# Fitting a Nanobody to a Gnk2-Homologous Domain

The target is a Gnk2-homologous domain-containing protein from Solanoideae, the plant subfamily that includes tomato and potato; the chain used may be one domain of it. The binder is a nanobody. Structures and binding effects alike are inferred here by computation, not observed in a laboratory.

Target sequence: MCWFSSFVRSEPNTKVENYICNGNVYDKTGPFSLSLAYVVEGLQNVTPNQGYDYYITSPYPNDALAYGHATCNSIIEFSDCGLCLSSAKSFLLSTCDGSIGGQVQFGDCSMRYEQYSFS

Starting nanobody: QVQLVETGGGLVQTGGSLRLSCKASGRTISRYMMGWFRQAPGKERDFVAKISRNGDLITYADSVKGRFTISRDNASNMVYLLMNNLKPEDTAVYYCAAARAESYGQTDPDEYDYWGQGTQVTVSS

In silico complex, binder last:
Amino acid sequence: MCWFSSFVRSEPNTKVENYICNGNVYDKTGPFSLSLAYVVEGLQNVTPNQGYDYYITSPYPNDALAYGHATCNSIIEFSDCGLCLSSAKSFLLSTCDGSIGGQVQFGDCSMRYEQYSFS
Amino acid sequence: QVQLVETGGGLVQTGGSLRLSCKASGRTISRYMMGWFRQAPGKERDFVAKISRNGDLITYADSVKGRFTISRDNASNMVYLLMNNLKPEDTAVYYCAAARAESYGQTDPDEYDYWGQGTQVTVSS
């Protein structure tokens, strides 16, 4: 009986390895704010079930779309991928507050958003 | 465009303190990452400290950690550098700088868009 160990519970590595916030800002009362929210929520919630590598585009309006991408380290568990991306979303919304584009690389995941399609 | 003016430099004895101020005009600093650099005679301009646009991420050069404190007051368009326990090697011209983009590391002077004229700090033994 004993599988343990008590190895400390694993948690995702959310040490910031790199980030960029675009110097230009969007109007927080305008439609891009909703498009961005759609994208970063989708990246957090869907990426673990889409192979740890997921692109998303907001659905409307066509003149204020947001585009996003997220990845997780392939060796971490599904739940840790979600936790890491939750932290990445919070980092971008706080540190890059108001930026029309931003990206962060943590040890175990990454997240990026822009006002234009990218790959 | 933003104009930056540093004040508060002067002559101080080893172990003393100074507070530098950087007043911005032309535009509010709320959208800028702000930093302090210093340049001793015959040396390159060296990173001292930076503070993110919303104040939540602060980085210091190792040589000043624990002695210097950067802060910002976006409402008054001011950035400060409180310098405690000053040493002769802190003698330099100190520059305030601003960058529109914000990135990891960002300790290279070439990554900053706007600069003040500088204020002299001289620490005597």

Both chains are numbered sequentially, so the nanobody numbers follow no antibody scheme.

The site on the target combines a strand (E17 to C21), neighboring loops, and a helix carrying F91, S94 and T95. In the starting model, binder CDR3 lies along the strand: E102 and Y104 form backbone hydrogen bonds with the target's C21 and Y19, Y104 also packs on V16 to Y19, and S103 packs on I20. Binder CDR2 reaches the helix side, with R53 and N54 hydrogen-bonding around S94, T95 and S99 and L57 packing on Y19 and F91. R31, in CDR1, rests on V25.

## E102Y and Y104F

What happens when two CDR3 residues of the starting design change together, E102Y and Y104F?

Predicted binding is weaker, and the start remains the incumbent. E102 had a hydrogen bond to the target's Y19, and Y104 had broad packing along the strand. The new model is too uncertain to show what replaces them. Tyrosine's bulk at 102 may be one problem, but the pair is not separated.

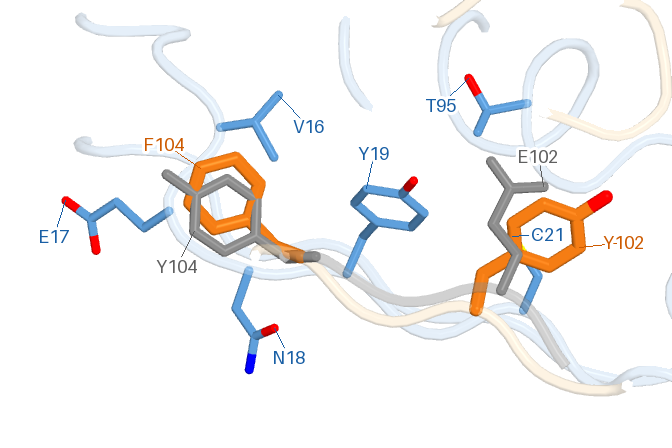
Close-up of E102Y and Y104F near target residues Y19 and C21, with the old side chains gray, the new ones orange and the target's residues blue. Each close-up shows one of several predicted models, with close polar atoms joined by dashes; the text counts only contacts that most of the models share.

## R53L and A101P

How does the starting design respond to R53L in CDR2 with A101P in CDR3?

It does worse: predicted binding is weaker, and the incumbent stays. R53 hydrogen-bonds to S99 and to the backbone of T95 on the target, while A101 only grazes C21 and G23. No reliable new contacts can be read. Leucine's side chain cannot hydrogen-bond, which may contribute, though A101P is also present.

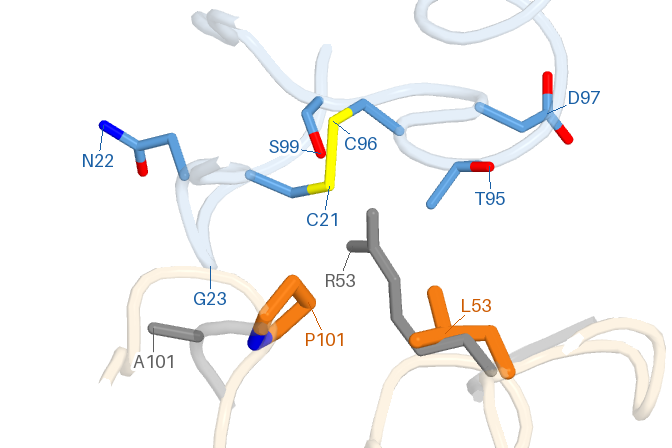
Close-up of R53L and A101P, laid onto the earlier design's pose, near target residues T95, S99 and G23.

## Y104N

What does Y104N, a single substitution in CDR3, do to the starting design?

Predicted binding is stronger, so Y104N is carried forward. Y104 packed on V16, E17, N18 and Y19. N104 packs only on N18 and Y19, but its side chain hydrogen-bonds to the backbone of E17 and Y19. Those polar contacts may repay the lost packing, even though R53 loses its bond to the backbone of T95.

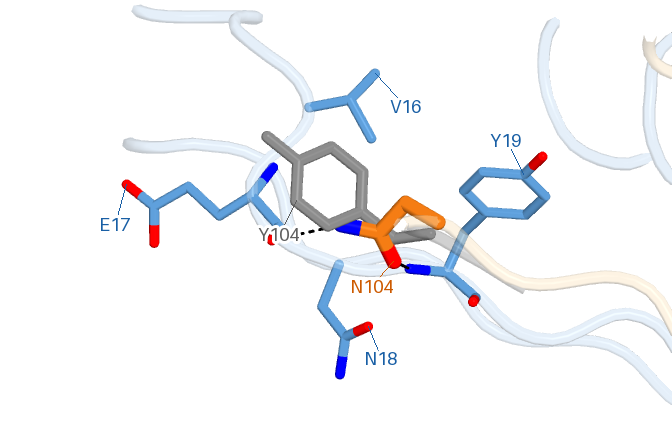
Close-up of Y104N near target residues V16, E17, N18 and Y19.

## R31W and N104L

With N104 now in the incumbent, what follows from R31W in CDR1 and N104L in CDR3?

The result is weaker predicted binding, and the incumbent is kept. W31 still packs on the target's V25, as R31 did. L104 packs on E17, N18 and Y19 and has a backbone bond to Y19, but the side-chain hydrogen bonds of N104 are gone. That loss may matter, yet the contacts cannot separate it from the effect of R31W.

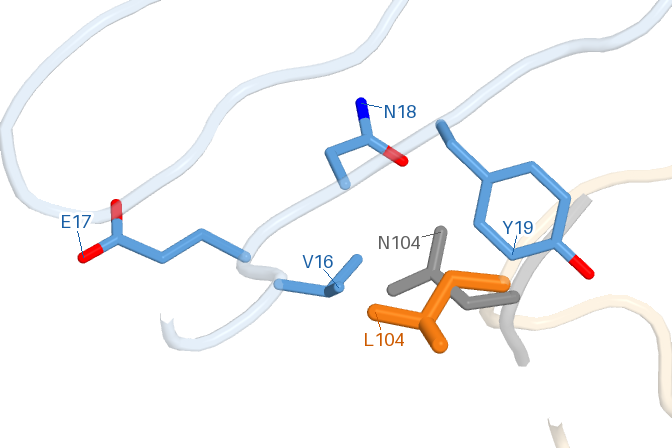
Close-up of N104L near target residues V16, E17, N18 and Y19.

## R53W, R100L and A101D

Can the incumbent take R53W in CDR2 together with R100L and A101D in CDR3?

Predicted binding is much weaker, and nothing is carried forward. Beforehand, R53 hydrogen-bonds to the target's S99, while R100 and A101 make only marginal contact around C21 and G23. The new interface is not modelled clearly enough to describe. Tryptophan's bulk at 53 is one possible cause among three changes.

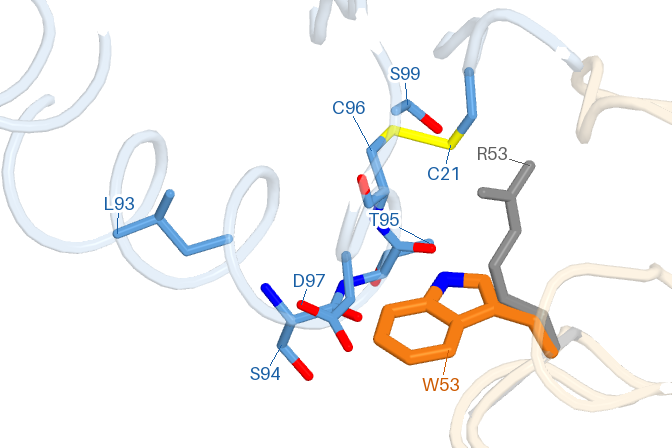
Close-up of R53W, laid onto the earlier design's pose, near target residues S94, T95 and S99.

## N54D, L57G and S103N

What if N54D and L57G in CDR2 join S103N in CDR3?

This design falls far behind, with much weaker predicted binding; the incumbent stands. N54 hydrogen-bonds to S94, L57 packs on Y19 and F91, and S103 packs on I20. None of the replacements has a dependable position. Glycine has no side chain to fill leucine's place, a likely but unisolated part of the loss.

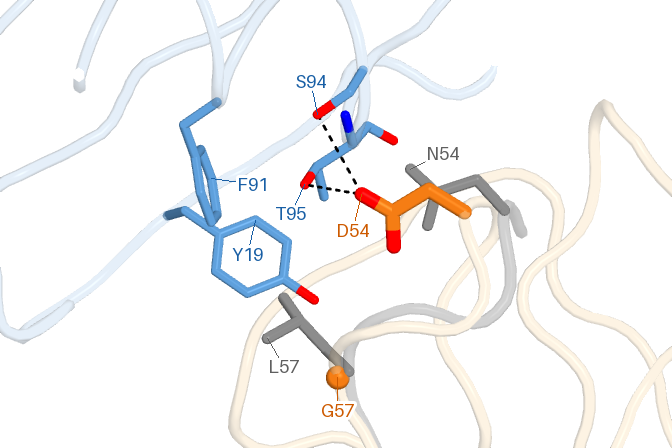
Close-up of N54D and L57G near target residues Y19, F91, S94 and T95.

## A101V and E102Q

How do two neighboring CDR3 substitutions, A101V and E102Q, affect the incumbent?

Predicted binding is stronger, and both enter the incumbent. A101 barely met the target; V101 packs on I20, a pairing of nonpolar side chains that plausibly helps. Q102 keeps its packing on Y19 and C21 and its backbone bond to C21. It exchanges the hydrogen bond to Y19 for one to the backbone of T95. The two contributions cannot be told apart.

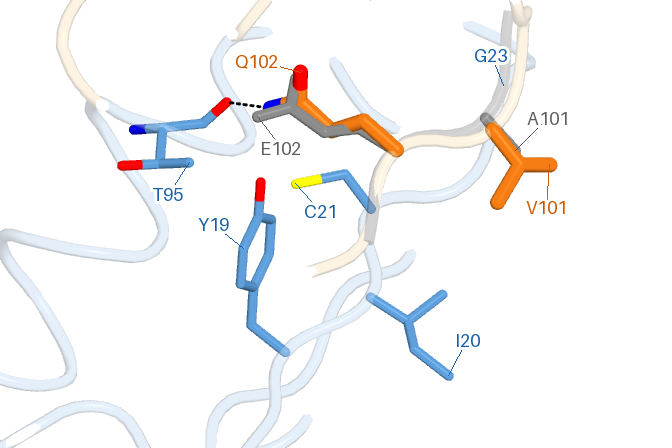
Close-up of A101V and E102Q near target residues Y19, I20, C21 and T95.

## R100K and N104H

What comes of R100K and N104H, again both in CDR3?

Stronger predicted binding, and a new incumbent carrying both. K100 keeps the hydrogen bond to the target's N24 and adds packing on G23. H104 keeps the side-chain bond to the backbone of E17, loses the one to Y19, and packs on E17 as well as N18 and Y19. Histidine's larger side chain may explain that added packing, but neither change is tested alone.

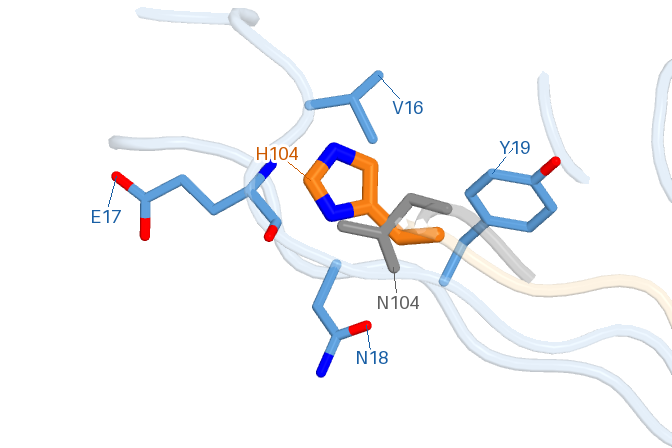
Close-up of N104H near target residues V16, E17, N18 and Y19.

## L57I, K100N and S103R

Does the incumbent shift with L57I in CDR2 plus K100N and S103R in CDR3?

Predicted binding is essentially unchanged, so the incumbent stays. I57 packs on Y19 and F91 just as L57 did, and R103 still packs on I20. N100 loses the hydrogen bond to N24, while the binder's D56 gains packing on T95. Isoleucine resembles leucine in size and greasiness, which may account for the steady contacts at 57.

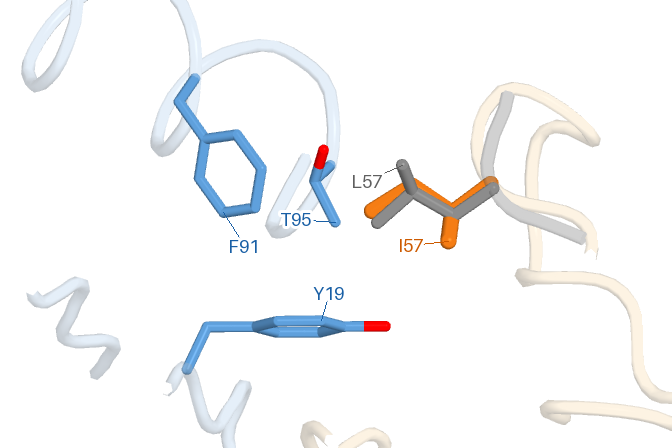
Close-up of L57I near target residues Y19, F91 and T95.

## Q102I

What does Q102I do on its own in CDR3?

Predicted binding is weaker, and Q102 is retained. I102 keeps the backbone bond to C21 and packs on both Y19 and C21, but the side-chain hydrogen bond to the backbone of T95 disappears. Isoleucine cannot make such a bond, the likeliest reason for the drop. A new bond from the binder's D56 to the backbone of T95 does not compensate.

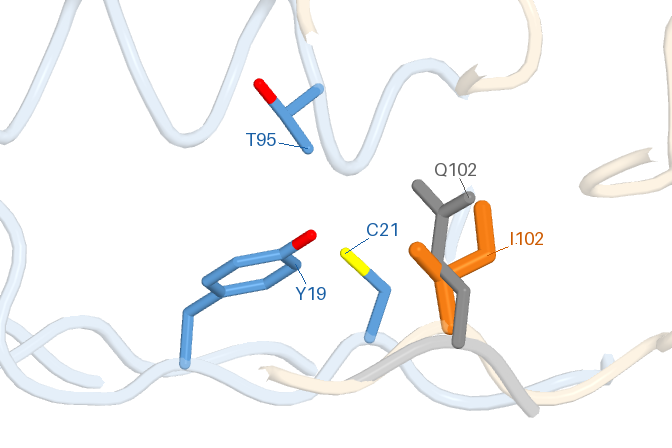
Close-up of Q102I near target residues Y19, C21 and T95.

## R31F and V101Y

How does the incumbent fare with R31F in CDR1 and V101Y in CDR3?

Less well: predicted binding is weaker, and neither is adopted. F31 still packs on V25 but gives up R31's hydrogen bond to the backbone of D97. Y101 leaves I20 for slight contact with C21 and G23. Phenylalanine's lack of a hydrogen-bonding side chain may hurt, though V101Y may contribute too.

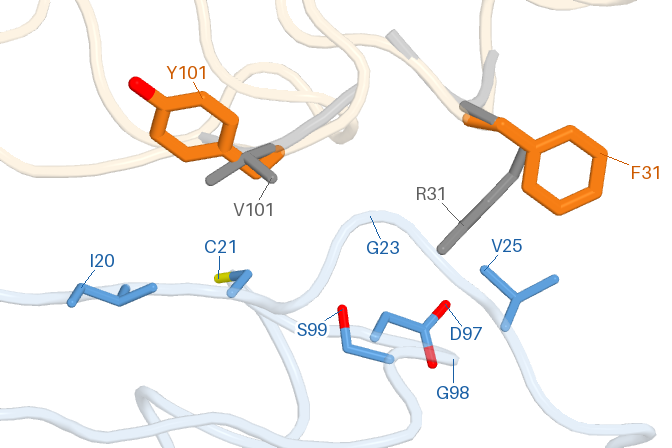
Close-up of R31F and V101Y near target residues I20, V25 and D97.

## S103T

What changes with S103T alone in CDR3?

Predicted binding holds level, and the incumbent remains. T103 packs on I20 as S103 did, although V101 loses its own packing there. The two residues are both small and polar, which may be why the swap is tolerated.

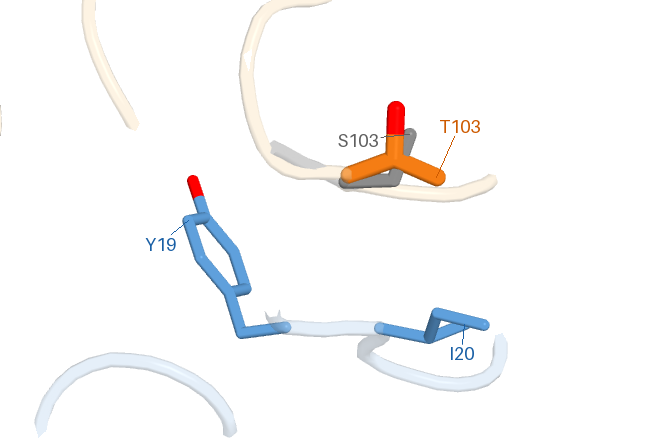
Close-up of S103T near target residues Y19 and I20.

## R31M, L57Y and S103G

Where do R31M, L57Y and S103G, one in each CDR, take the incumbent?

To weaker predicted binding, so all three are dropped. Y57 keeps L57's contacts and adds V16, and D56 gains contacts with S94 and T95. Against this, M31 only grazes V25 and loses the bond to the backbone of D97, while G103 touches I20 only lightly. Methionine cannot replace arginine's hydrogen bond, a possible but unisolated cause.

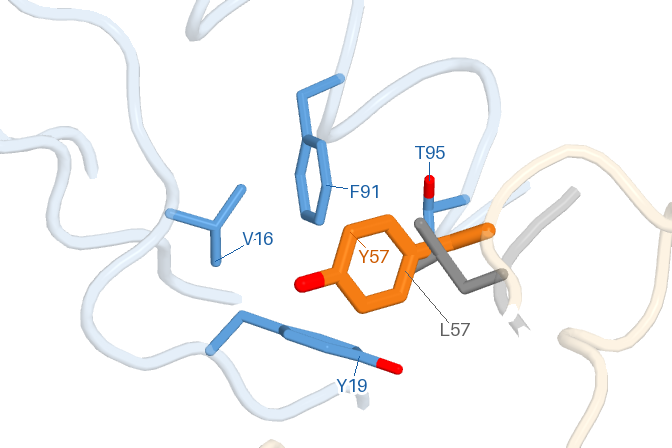
Close-up of L57Y near target residues V16, Y19, F91 and T95.

## T28S

Does T28S, in CDR1, matter to the incumbent?

Predicted binding is about equal, and T28 stays. Neither residue has a lasting contact with the target, so a small polar-for-polar exchange here plausibly has little to disturb.

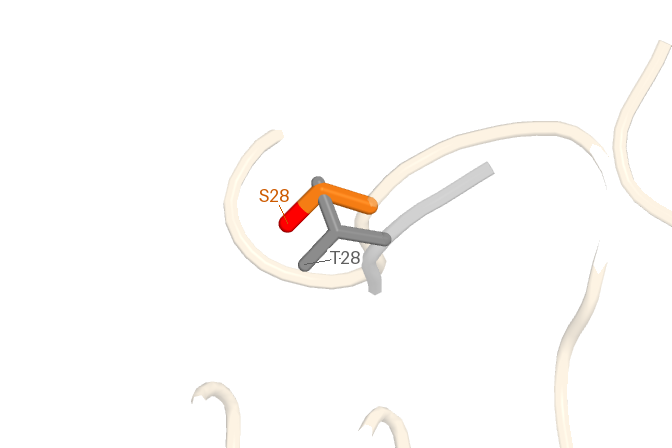
Close-up of T28S, with no target residue close enough to be drawn.

## N54Q, L57F and V101G

What happens when N54Q and L57F in CDR2 accompany V101G in CDR3?

Predicted binding is much weaker, and the incumbent is unchanged. The old residues bond to the backbone of S94 (N54), pack on Y19 and F91 (L57), and pack on I20 (V101). Their replacements cannot be placed reliably. Glycine removes valine's nonpolar side chain, one plausible cost among three changes.

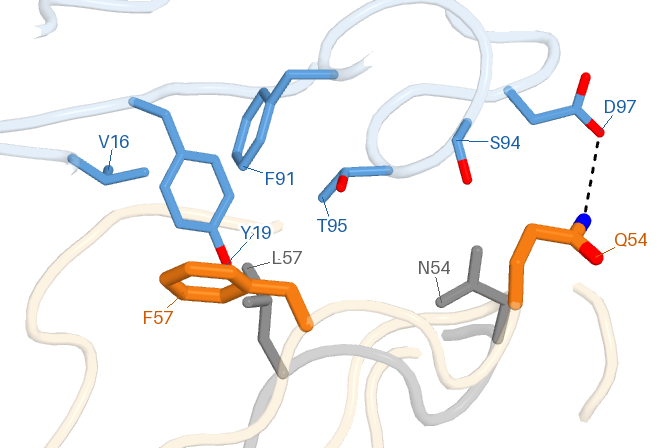
Close-up of N54Q and L57F near target residues Y19, F91, S94 and T95.

## R53S, D56N and H104M

How does the incumbent respond to R53S and D56N in CDR2 with H104M in CDR3?

Predicted binding is stronger, and all three are carried forward. S53 bonds to the backbone of T95 instead of to S99, and N56 keeps D56's bond to T95. M104 loses the side-chain bond to E17 but packs on V16, N18 and Y19 and keeps its backbone bond to Y19. L57 also gains V16, while N54 loses its bond to the backbone of S94. Methionine's flexible nonpolar side chain may suit V16, but credit remains shared.

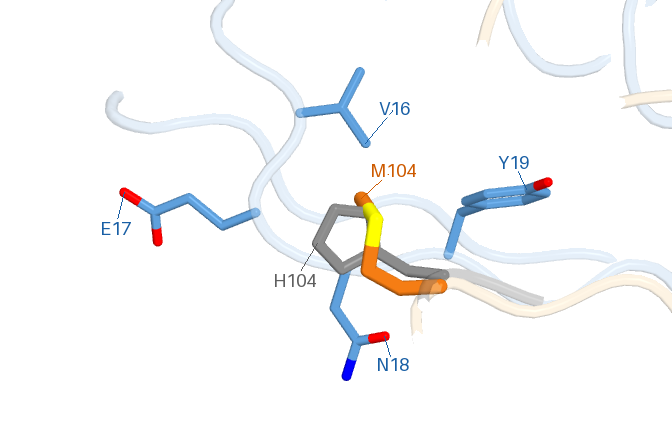
Close-up of H104M near target residues V16, E17, N18 and Y19.

## S53T and N54D

What do S53T and N54D, adjacent in CDR2, do to this incumbent?

Predicted binding is much weaker, and both are rejected. T53 preserves the bond to the backbone of T95. D54 bonds to S94 rather than T95, N56 loses its bond to T95, and L57 loses V16. The negative charge brought by aspartate may be poorly suited here, though S53T is not ruled out.

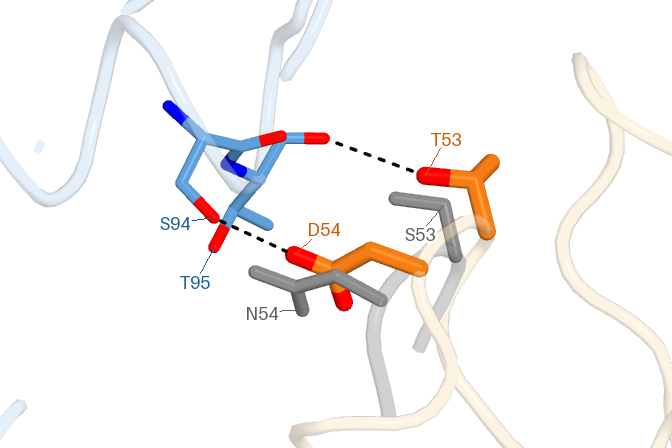
Close-up of N54D and S53T near target residues S94 and T95.

## The final design

The overall best is the incumbent carrying R53S, D56N, R100K, A101V, E102Q and Y104M. Its predicted binding is much stronger than the start's, and its modelled interface is confident.

Final nanobody: QVQLVETGGGLVQTGGSLRLSCKASGRTISRYMMGWFRQAPGKERDFVAKISSNGNLITYADSVKGRFTISRDNASNMVYLLMNNLKPEDTAVYYCAAAKVQSMGQTDPDEYDYWGQGTQVTVSS

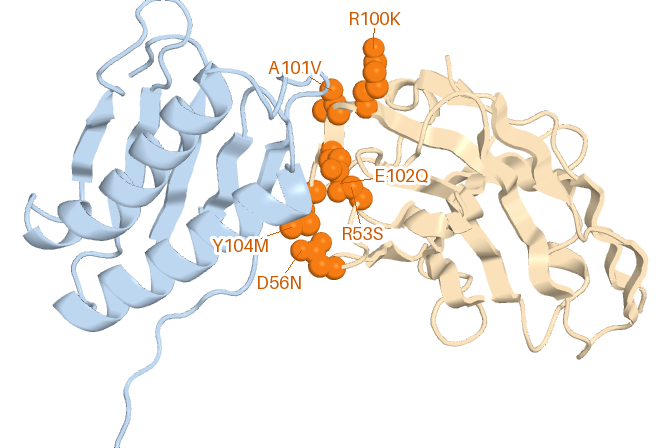
The whole final complex, with the target pale blue, the binder pale orange, and the side chains that differ from the start shown as orange spheres.

## What this target wants from a binder

The predictions favor a CDR3 that runs along the target's strand, anchored by backbone hydrogen bonds from 102 and 104 to C21 and Y19. The clearest lesson is at 102: glutamine, whose side chain can reach the backbone of T95, outperforms isoleucine in a direct comparison. At 104, asparagine improves on tyrosine by itself. Histidine and then methionine appear in further gains, but with other changes, so no simple rule of polarity holds there.

Around T95, the favored CDR2 has small or medium polar residues: S53, N54 and N56. Aspartate at 54 appears only in much weaker designs, always with company, so it is best avoided with that doubt in mind. At 57, a nonpolar leucine packs on Y19 and F91; isoleucine looks tolerable, while glycine, tyrosine and phenylalanine occur only in losing combinations.

Valine at 101 is favored beside I20, with proline, aspartate, tyrosine and glycine all found in weaker designs. Position 103 accepts threonine. Arginine at 31 is worth keeping for its bond to the backbone of D97, despite the nearby like charge of K28; tryptophan, phenylalanine and methionine each accompany a loss, though never alone. Lysine suits 100, where it packs on G23, but its separate value is untested.